# Tuning a minibinder against a Knr4/Smi1-like protein

The target is a Knr4/Smi1-like domain-containing protein from the Terrabacteria group.

Target sequence: MRIDGILEKLAKSEHELYPRATTDDVAKTEALIGISLPESYRQFVMEFSNGAYLFMLQEVSAVGDGNEQIGPIQNIFHRVWTTGEALTSEELEAEIEFRKGGTVKRRHLVPFSLDHNGNEWCFVAESLGADNEYPVAYLDNSNPKLFGRLENFAAWLKVLVDAGDEVIRTLYDDDVIYDELGLG

Starting minibinder: SPAEVVREFEDIDSRLEDRLFEINRGYFAAKEAGDEEGIAYYKAKIREVLRALARNRKAHLAFVAQHPGAPQGSKERFRERIRRRKARR

A model of the two together, with the target as the first chain:
């Protein structure tokens, strides 16, 4: 899925951006995680920024070798990202529950945006859909539990575009704000 | 020791998150008051702390990669830290 319109809207706001990724950077990350990245995220890193702080606040992970500020997805994939500790085979096969029902194995979660709460936004990479996209969900590491199930990365970007300056409010308010945004 | 280095990364991370919590309260208070100078001030402070968090976490991951035999941070301590932060709101 192409996201040209969303990127045009993003470009109207202030972000911290970095040099764009190449095809080889994307291929390196995909090879290291053994999972194809969604087409919209590939476009984001190759045509907009290889890693970013959207609205100066919301981190988006990088590919390849990362950038000077943000590391690549493979450095946090299948790990506790704050410590670098690898998840065990048992932990990777564990079923993680969505708040609103259903489960997914931890091994299928691909982090692409880390937050300051110790949690992460993930692609739910059980299978690549016909449009080369994955659903997006928020992993709360304290339970652990999954919140929200956005259709794809474009939908996640749209939440941020629609929030604008209110992204700061959304990021730092409690679970009630997630429910107001339809993420809970 | 490697264990002490890992603990220092964890301590720095925890202190920065506590600082961010306090700055965030200031930001929302400025927004409620319509204090445009305050809004700009707290936005800049939030950016500074988020960058410091990112740098500390990148350094932590690099350290763990360079010292494969070093004690890692505990997954259980990490989860407990998240639970305690959520309970404080």
């Amino acid at each position: 899925m192409r996201i040209d319109g969303i990127l045009e809207k993003l470009a109207k706001s202030e972000h911290e951006l970095y040099p764009r990724a190449t095809t080889d950077d994307v291929a390196k990350t995909e090879a290291l995680i053994g999972i194809s990245l969604p087409e919209s995220y590939r476009q984001f890193v190759m045509e907009f920024s290889n890693g970013a702080y959207l609205f100066m606040l919301q981190e988006v992970s990088a590919v390849g070798d990362g950038n000077e500020q943000i590391g690549p997805i493979q450095n946090i994939f299948h790990r506790v990202w704050t410590t670098g500790e690898a998840l065990t085979s048992e932990e990777l096969e564990a079923e993680i529950e969505f708040r609103k029902g259903g489960t997914v194995k931890r091994r299928h979660l691909v982090p692409f945006s880390l937050d300051h709460n110790g949690n992460e936004w993930c692609f739910v990479a059980e299978s690549l859909g016909a449009d080369n996209e994955y659903p997006v969900a928020y992993l709360d590491n304290s339970n652990p539990k999954l919140f929200g199930r956005l259709e794809n990365f474009a939908a996640w970007l749209k939440v941020l575009v629609d929030a604008g300056d209110e992204v700061i409010r959304t990021l730092y308010d409690d679970d009630v704000i997630y429910d107001e945004l339809g993420l809970g | 020791s490697p264990a002490e280095v890992v603990r220092e990364f964890e301590d720095i991370d925890s202190r920065l998150e506590d600082r961010l919590f306090e700055i965030n309260r200031g930001y929302f208070a400025a927004k409620e008051a319509g204090d445009e100078e305050g809004i700009a001030y707290y936005k800049a402070k939030i950016r500074e702390v988020l960058r410091a968090l990112a740098r500390n976490r990148k350094a932590h991951l690099a350290f763990v990669a360079q010292h494969p035999g070093a004690p890692q941070g505990s997954k259980e301590r990490f989860r407990e830290r998240i639970r305690r932060r959520k309970a404080r709101r």

All structures and binding effects described here were predicted by computation, and none was measured.

## The contacts of helices 2 and 3

The first trial, K58->V in binder helix 2, scored below the starting design, which remained the template. The lysine had hydrogen bonded to the backbone of target N67 and E68. Valine is short and has no side-chain donor to do that job, and the variant could not be placed confidently on the target.

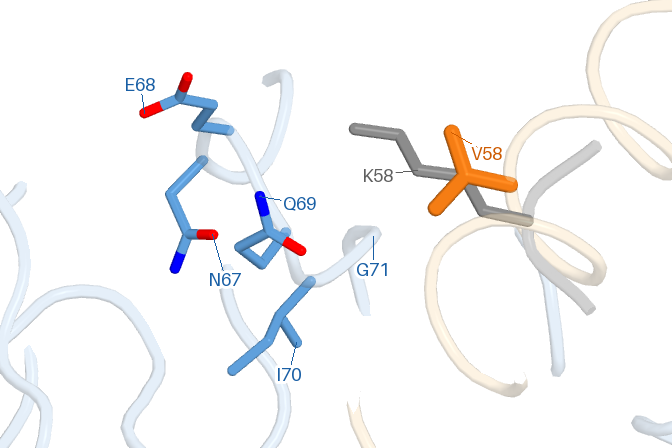
K58->V beside target N67, E68 and Q69, with the old side chain in gray, the new one in orange and target residues in blue. Here and below, any dashes link polar atoms that lie close in one sampled model; the discussion ignores those that don't recur across predictions.

I82->A in helix 3 left predicted binding essentially unchanged, and the template stayed. Isoleucine had rested against target G118, N141 and S142, whereas alanine only grazed N117, N119 and S142. Binder R85 lost a hydrogen bond and binder F21 gained contact with target Y172, so either the isoleucine contributed little or the changes offset each other.

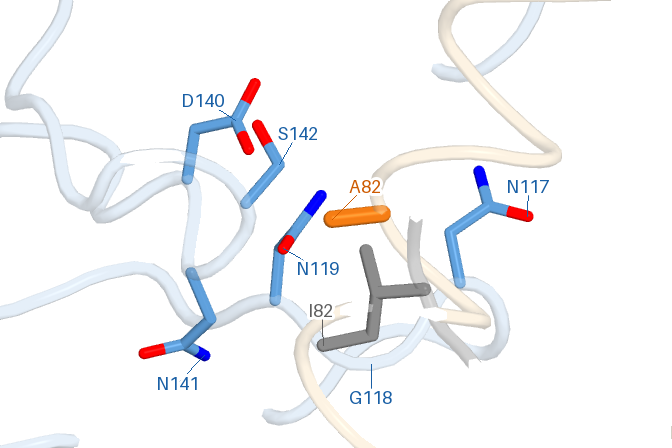
I82->A near target G118, N141 and S142.

R57->E + H60->A, both in helix 2, ranked far lower. The arginine had lain against target W81 and bonded to the backbone of D115, while the histidine had bonded to the backbone of T82 and touched T83. No reliable pose emerged. Reversing a charge near an acidic residue and removing the histidine ring were both plausible causes.

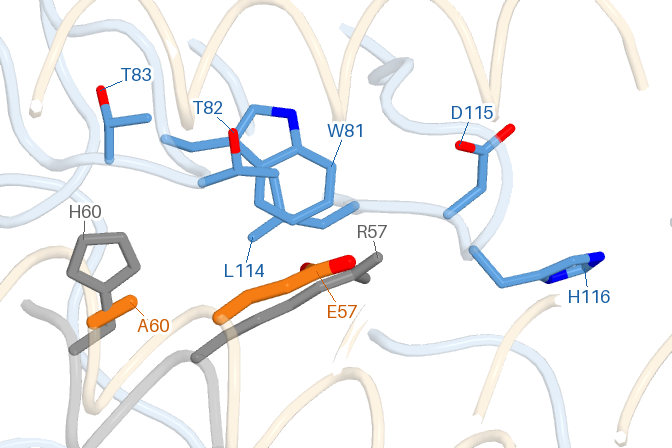
R57->E + H60->A laid onto the earlier pose, near target W81, T82, T83 and D115.

F78->Q in helix 3 was strongly favored by the calculation and became the template. Phenylalanine had contacted target V80, T82, G118 and N141, while glutamine settled on T82 and hydrogen bonded to it. Elsewhere, binder E17 gained a hydrogen bond to target H116, and binder F28 and K43 made new contacts, although a few others were lost. The benefit may have come from this wider resettling as much as from the glutamine's own bond.

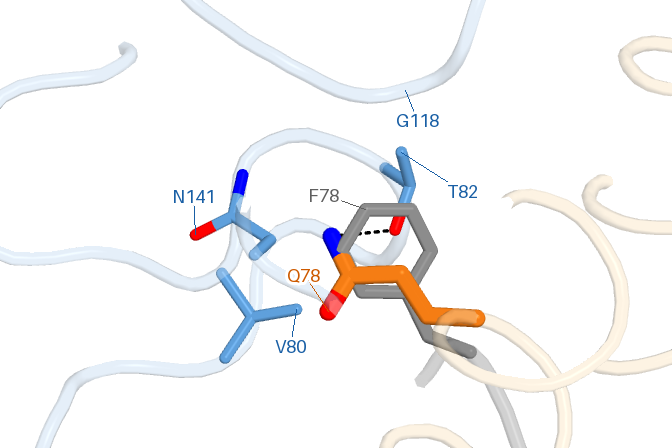
F78->Q among target V80, T82, G118 and N141.

## Around target Y53 and H116

With L50->K in helix 2, predicted binding was sharply reduced. Leucine had sat against target Y53. Lysine kept that contact, reached target L57 and bonded to its backbone, but binder E17 left target H116 and binder L20 left L57. A backbone bond was probably poor compensation for putting a charge among largely nonpolar side chains.

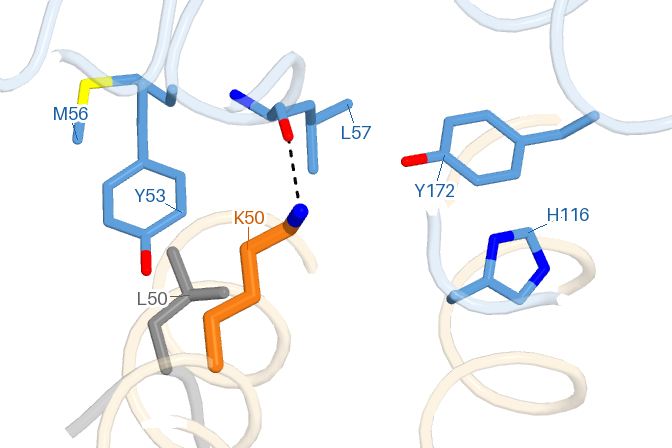
L50->K beside target Y53, M56 and L57.

E17->M + R79->K, in helices 1 and 3, scored far below the template. Methionine touched target H116 and N117 but did not reproduce the glutamate's hydrogen bond to H116. At binder position 79, lysine lay against target S142 just as arginine had. That made the missing bond the likelier cause, though the mutations were not tested separately.

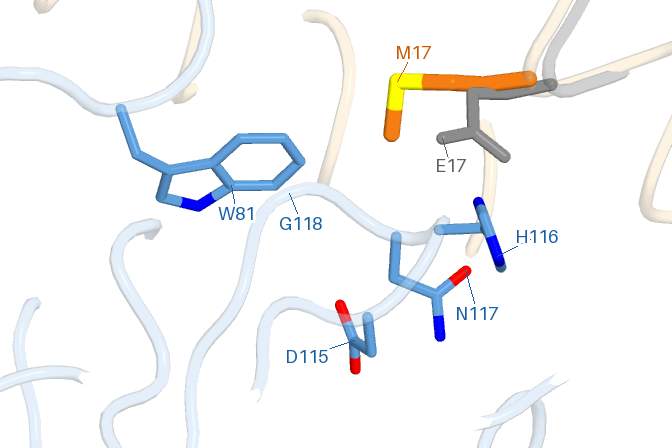
E17->M next to target H116 and N117.

The calculation strongly disfavored E17->Q + A54->S. Glutamine stayed against target H116 without bonding to it, which hinted that the carboxylate mattered more than the side chain's shape. In helix 2, the serine hydrogen bonded to target Y53 where alanine had touched Q69. The binder's helix 1 also lost contacts with target L57 and D165, so the drop could not be pinned on E17 alone.

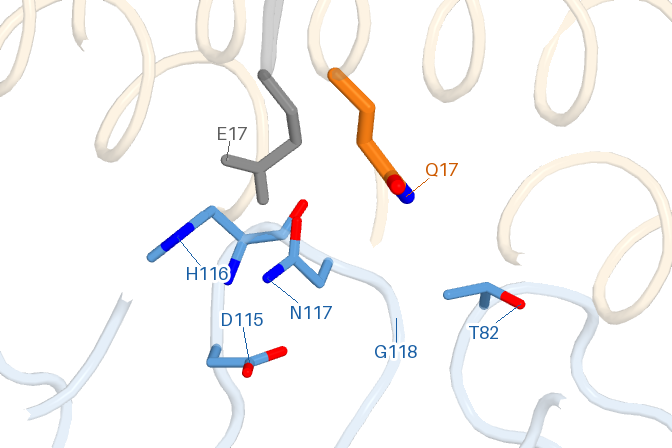
E17->Q next to target D115, H116 and N117.

## Helix 3 and the loop before it

Q72->A + K75->R ranked lower than the template. Alanine gave up the loop's contact with target E85. Arginine kept the lysine's contact with target V80 and its salt bridge to E91, and added a bridge to E85. Further along the helix, binder K86 lost its salt bridge to target D140, and binder I82 and R85 shed contacts. The added charge pairing, including binder R89 with target D175, apparently did not cover those losses.

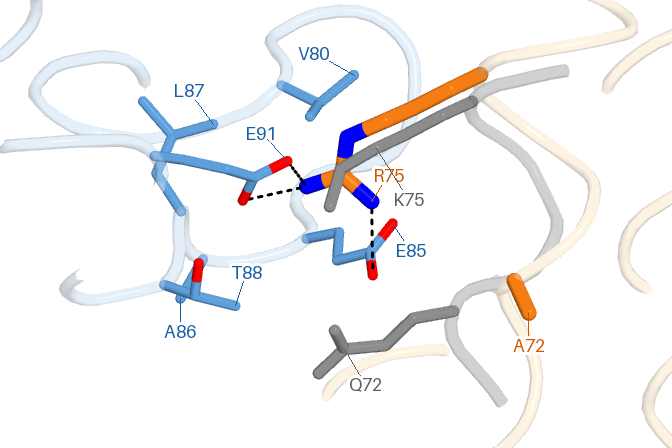
Q72->A + K75->R near target V80, E85 and E91.

For I82->L, predicted binding was greatly reduced. Leucine touched much the same target surface, keeping G118, N141 and S142 and exchanging N119 for N117. Yet the E17 bond to target H116 disappeared, along with contacts made by binder L20 and F28. Since alanine had been tolerated on the earlier template, the trouble was probably leucine's different branching nudging the binder out of place, more than any need for isoleucine's bulk.

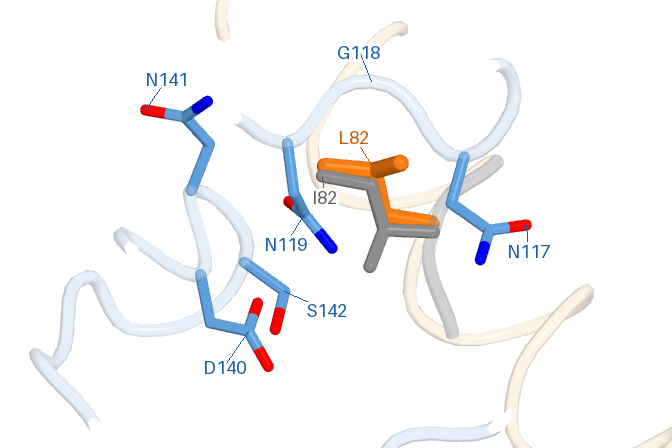
I82->L against target N117, G118, N141 and S142.

K43->Q + Q72->V was heavily disfavored by the calculation. The helix 2 lysine had formed a salt bridge with target E14, while the neutral glutamine merely brushed E14 and M56. Valine preserved the loop's contact with target E85, and binder H60 and Q78 gained bonds to the target backbone. The lost charge pair was the most visible explanation, although valine could also have strained the loop.

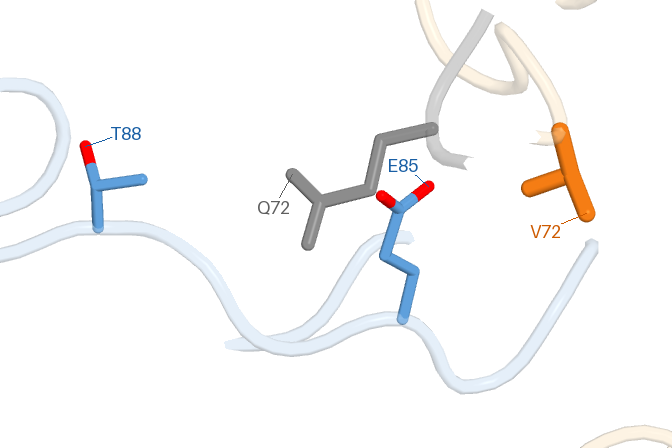
Q72->V near target E85 and T88.

F21->Y + P71->S improved predicted binding, and both mutations entered the template. Neither original residue had held a steady contact with the target. Now the helix 1 tyrosine rested on target Y172, and the loop serine took over from binder Q72 against target E85. Removing proline may have let the loop fit more closely, but either mutation could have supplied the gain. Binder R85 bonded to the backbone of target N117, while Q78 lost its bond to target T82, suggesting that this bond was dispensable.

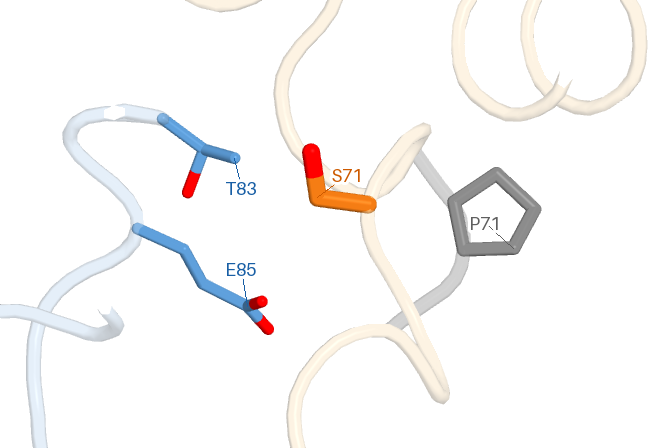
P71->S near target T83 and E85, with the old binder laid onto the new pose.

## Around target M56, W81 and N117

L50->K, tried on the updated template, ranked far lower. Lysine kept the leucine's contact with target Y53 and this time bonded to the backbone of M56, while binder L20 again lost target L57. The same result on two templates, with no accompanying mutation, was good evidence that the calculation preferred a nonpolar side chain here to a charged one.

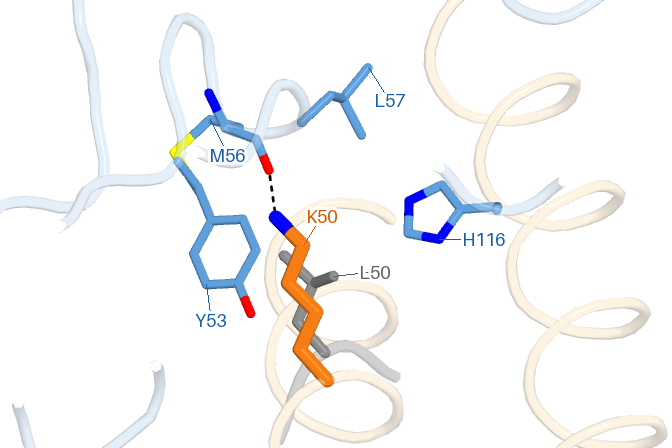
L50->K beside target Y53, M56 and L57.

Predicted binding was markedly reduced by E10->W + R57->L. Tryptophan reached from helix 1 to target T83, where glutamate had made no lasting contact, and leucine lay on target W81 where arginine had touched T82. Binder E17 and R85 lost their hydrogen bonds to target H116 and N117. The new hydrophobic contacts may have displaced the polar ones, though neither mutation could be singled out.

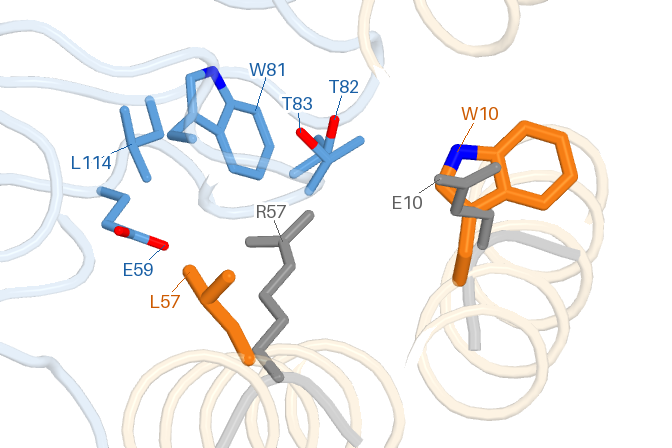
E10->W + R57->L near target W81, T82 and T83.

R81->M in helix 3 scored about level with the template and was not kept. Arginine had no stable target contact, and methionine only skimmed target N117 and G118. Binder R89 switched its hydrogen bond from the backbone of target Y172 to that of H116. Position 81 seemed too peripheral for its charge to matter much.

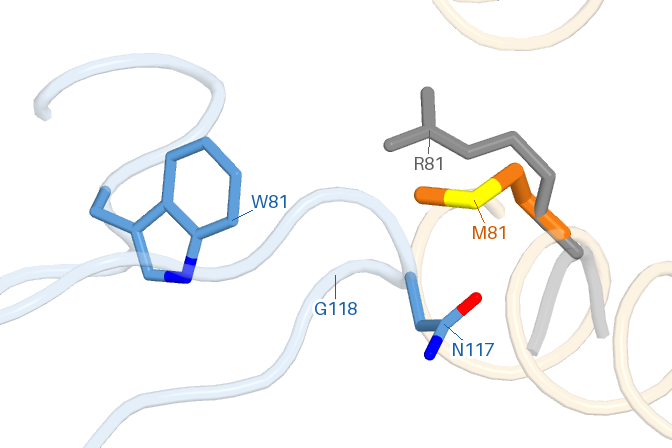
R81->M near target W81, N117 and G118.

Y21->M + L61->Y scored below the template. Methionine lost the tyrosine's contact with target Y172 and came only lightly against H116. In helix 2, leucine's packing on target N75 gave way to glancing contacts between the new tyrosine and target N75, I76 and T82. Binder R85 also lost its bond to target N117. Both sites fitted more loosely, which plausibly accounted for the decline.

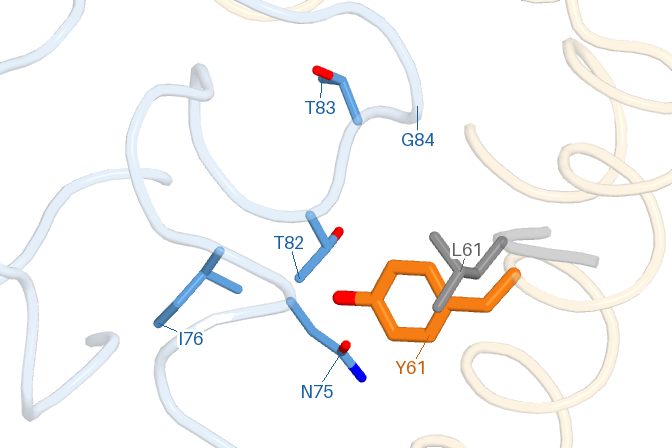
L61->Y near target N75, I76 and T82.

L53->K + I82->R ranked far lower. The helix 2 leucine had made no steady target contact, and lysine scarcely reached target H116. Arginine traded isoleucine's packing on target G118, N141 and S142 for a bond to the backbone of N117. The binder shifted, pulling E17 off target H116 and L20 off target L57. This was consistent with limited room at position 82, though the lysine may have shared responsibility.

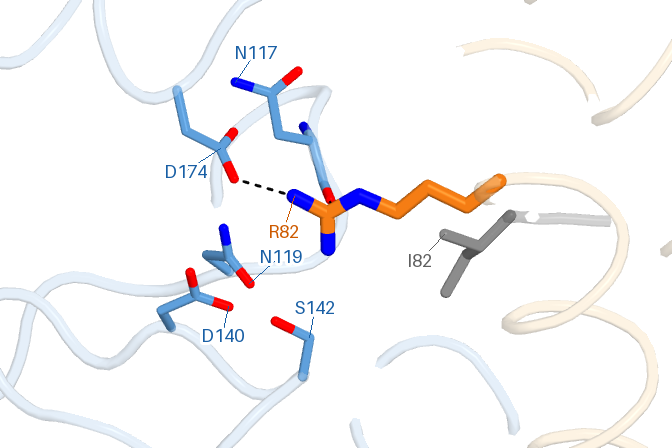
I82->R near target N117, D140 and S142, with the old binder laid onto the new pose.

## Around target L57, Y172 and V80

N24->I + Q78->F was favored by the calculation and became the template. In helix 1, isoleucine kept asparagine's contact with target Y172 and added L57, a good match for a nonpolar side chain. The restored phenylalanine spread over target V80, W81, T83 and G118, where glutamine had by then touched only W81. Binder Y27 also gained a hydrogen bond to target D165. Glutamine had earlier scored far above phenylalanine, so either the preference at 78 depended on its surroundings or I24 outweighed a cost of the reversion.

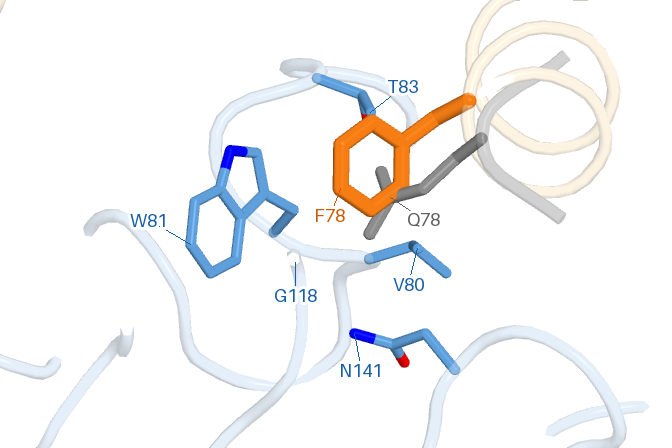
Q78->F among target V80, W81, T83 and G118.

## What the predictions favor for this target

That last template was the best design overall. It carried F21->Y + N24->I + P71->S, had a confidently modelled interface and ranked far above the start.

Final minibinder: SPAEVVREFEDIDSRLEDRLYEIIRGYFAAKEAGDEEGIAYYKAKIREVLRALARNRKAHLAFVAQHPGASQGSKERFRERIRRRKARR

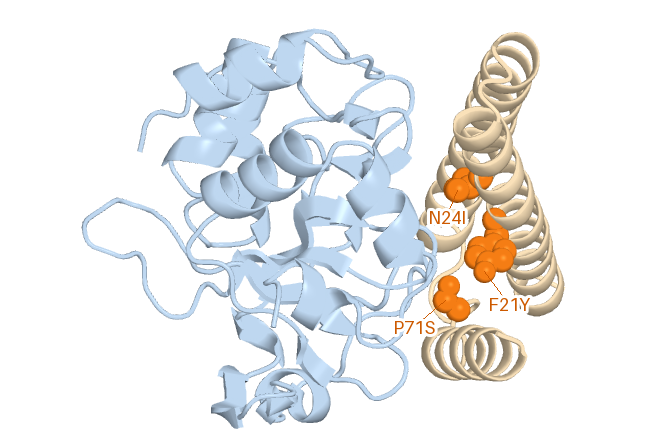
The final complex, with the target in pale blue, the binder in pale orange and side chains that differ from the start as orange spheres.

The predictions favored nonpolar side chains over target Y53, L57 and Y172, supplied by binder L50, I46 and I24. Lysine at 50 was the clearest thing to avoid. Glutamate at binder position 17 also appeared important, since its hydrogen bond to target H116 vanished in many of the weakest variants, even when the mutation lay elsewhere.

Around those contacts, the modelled interface paired positive binder residues with target acids: K31 with D165, K43 with E14, R47 with E14 and E16, K75 with E91, and K86 with D140. Variants that replaced binder K43, R57 or K75 ranked lower, though always alongside another mutation, and valine at 58 ranked lower on its own.

In binder helix 3, position 78 could take glutamine or phenylalanine, depending on the rest of the design. Position 82 accommodated isoleucine or alanine, while variants with leucine or arginine were strongly disfavored. Tyrosine at 21 and serine at 71 were favored as a pair. Overall, the calculation preferred mutations that added contacts while leaving helix 1 seated against target H116, and a new hydrogen bond or salt bridge seldom made up for disturbing that fit.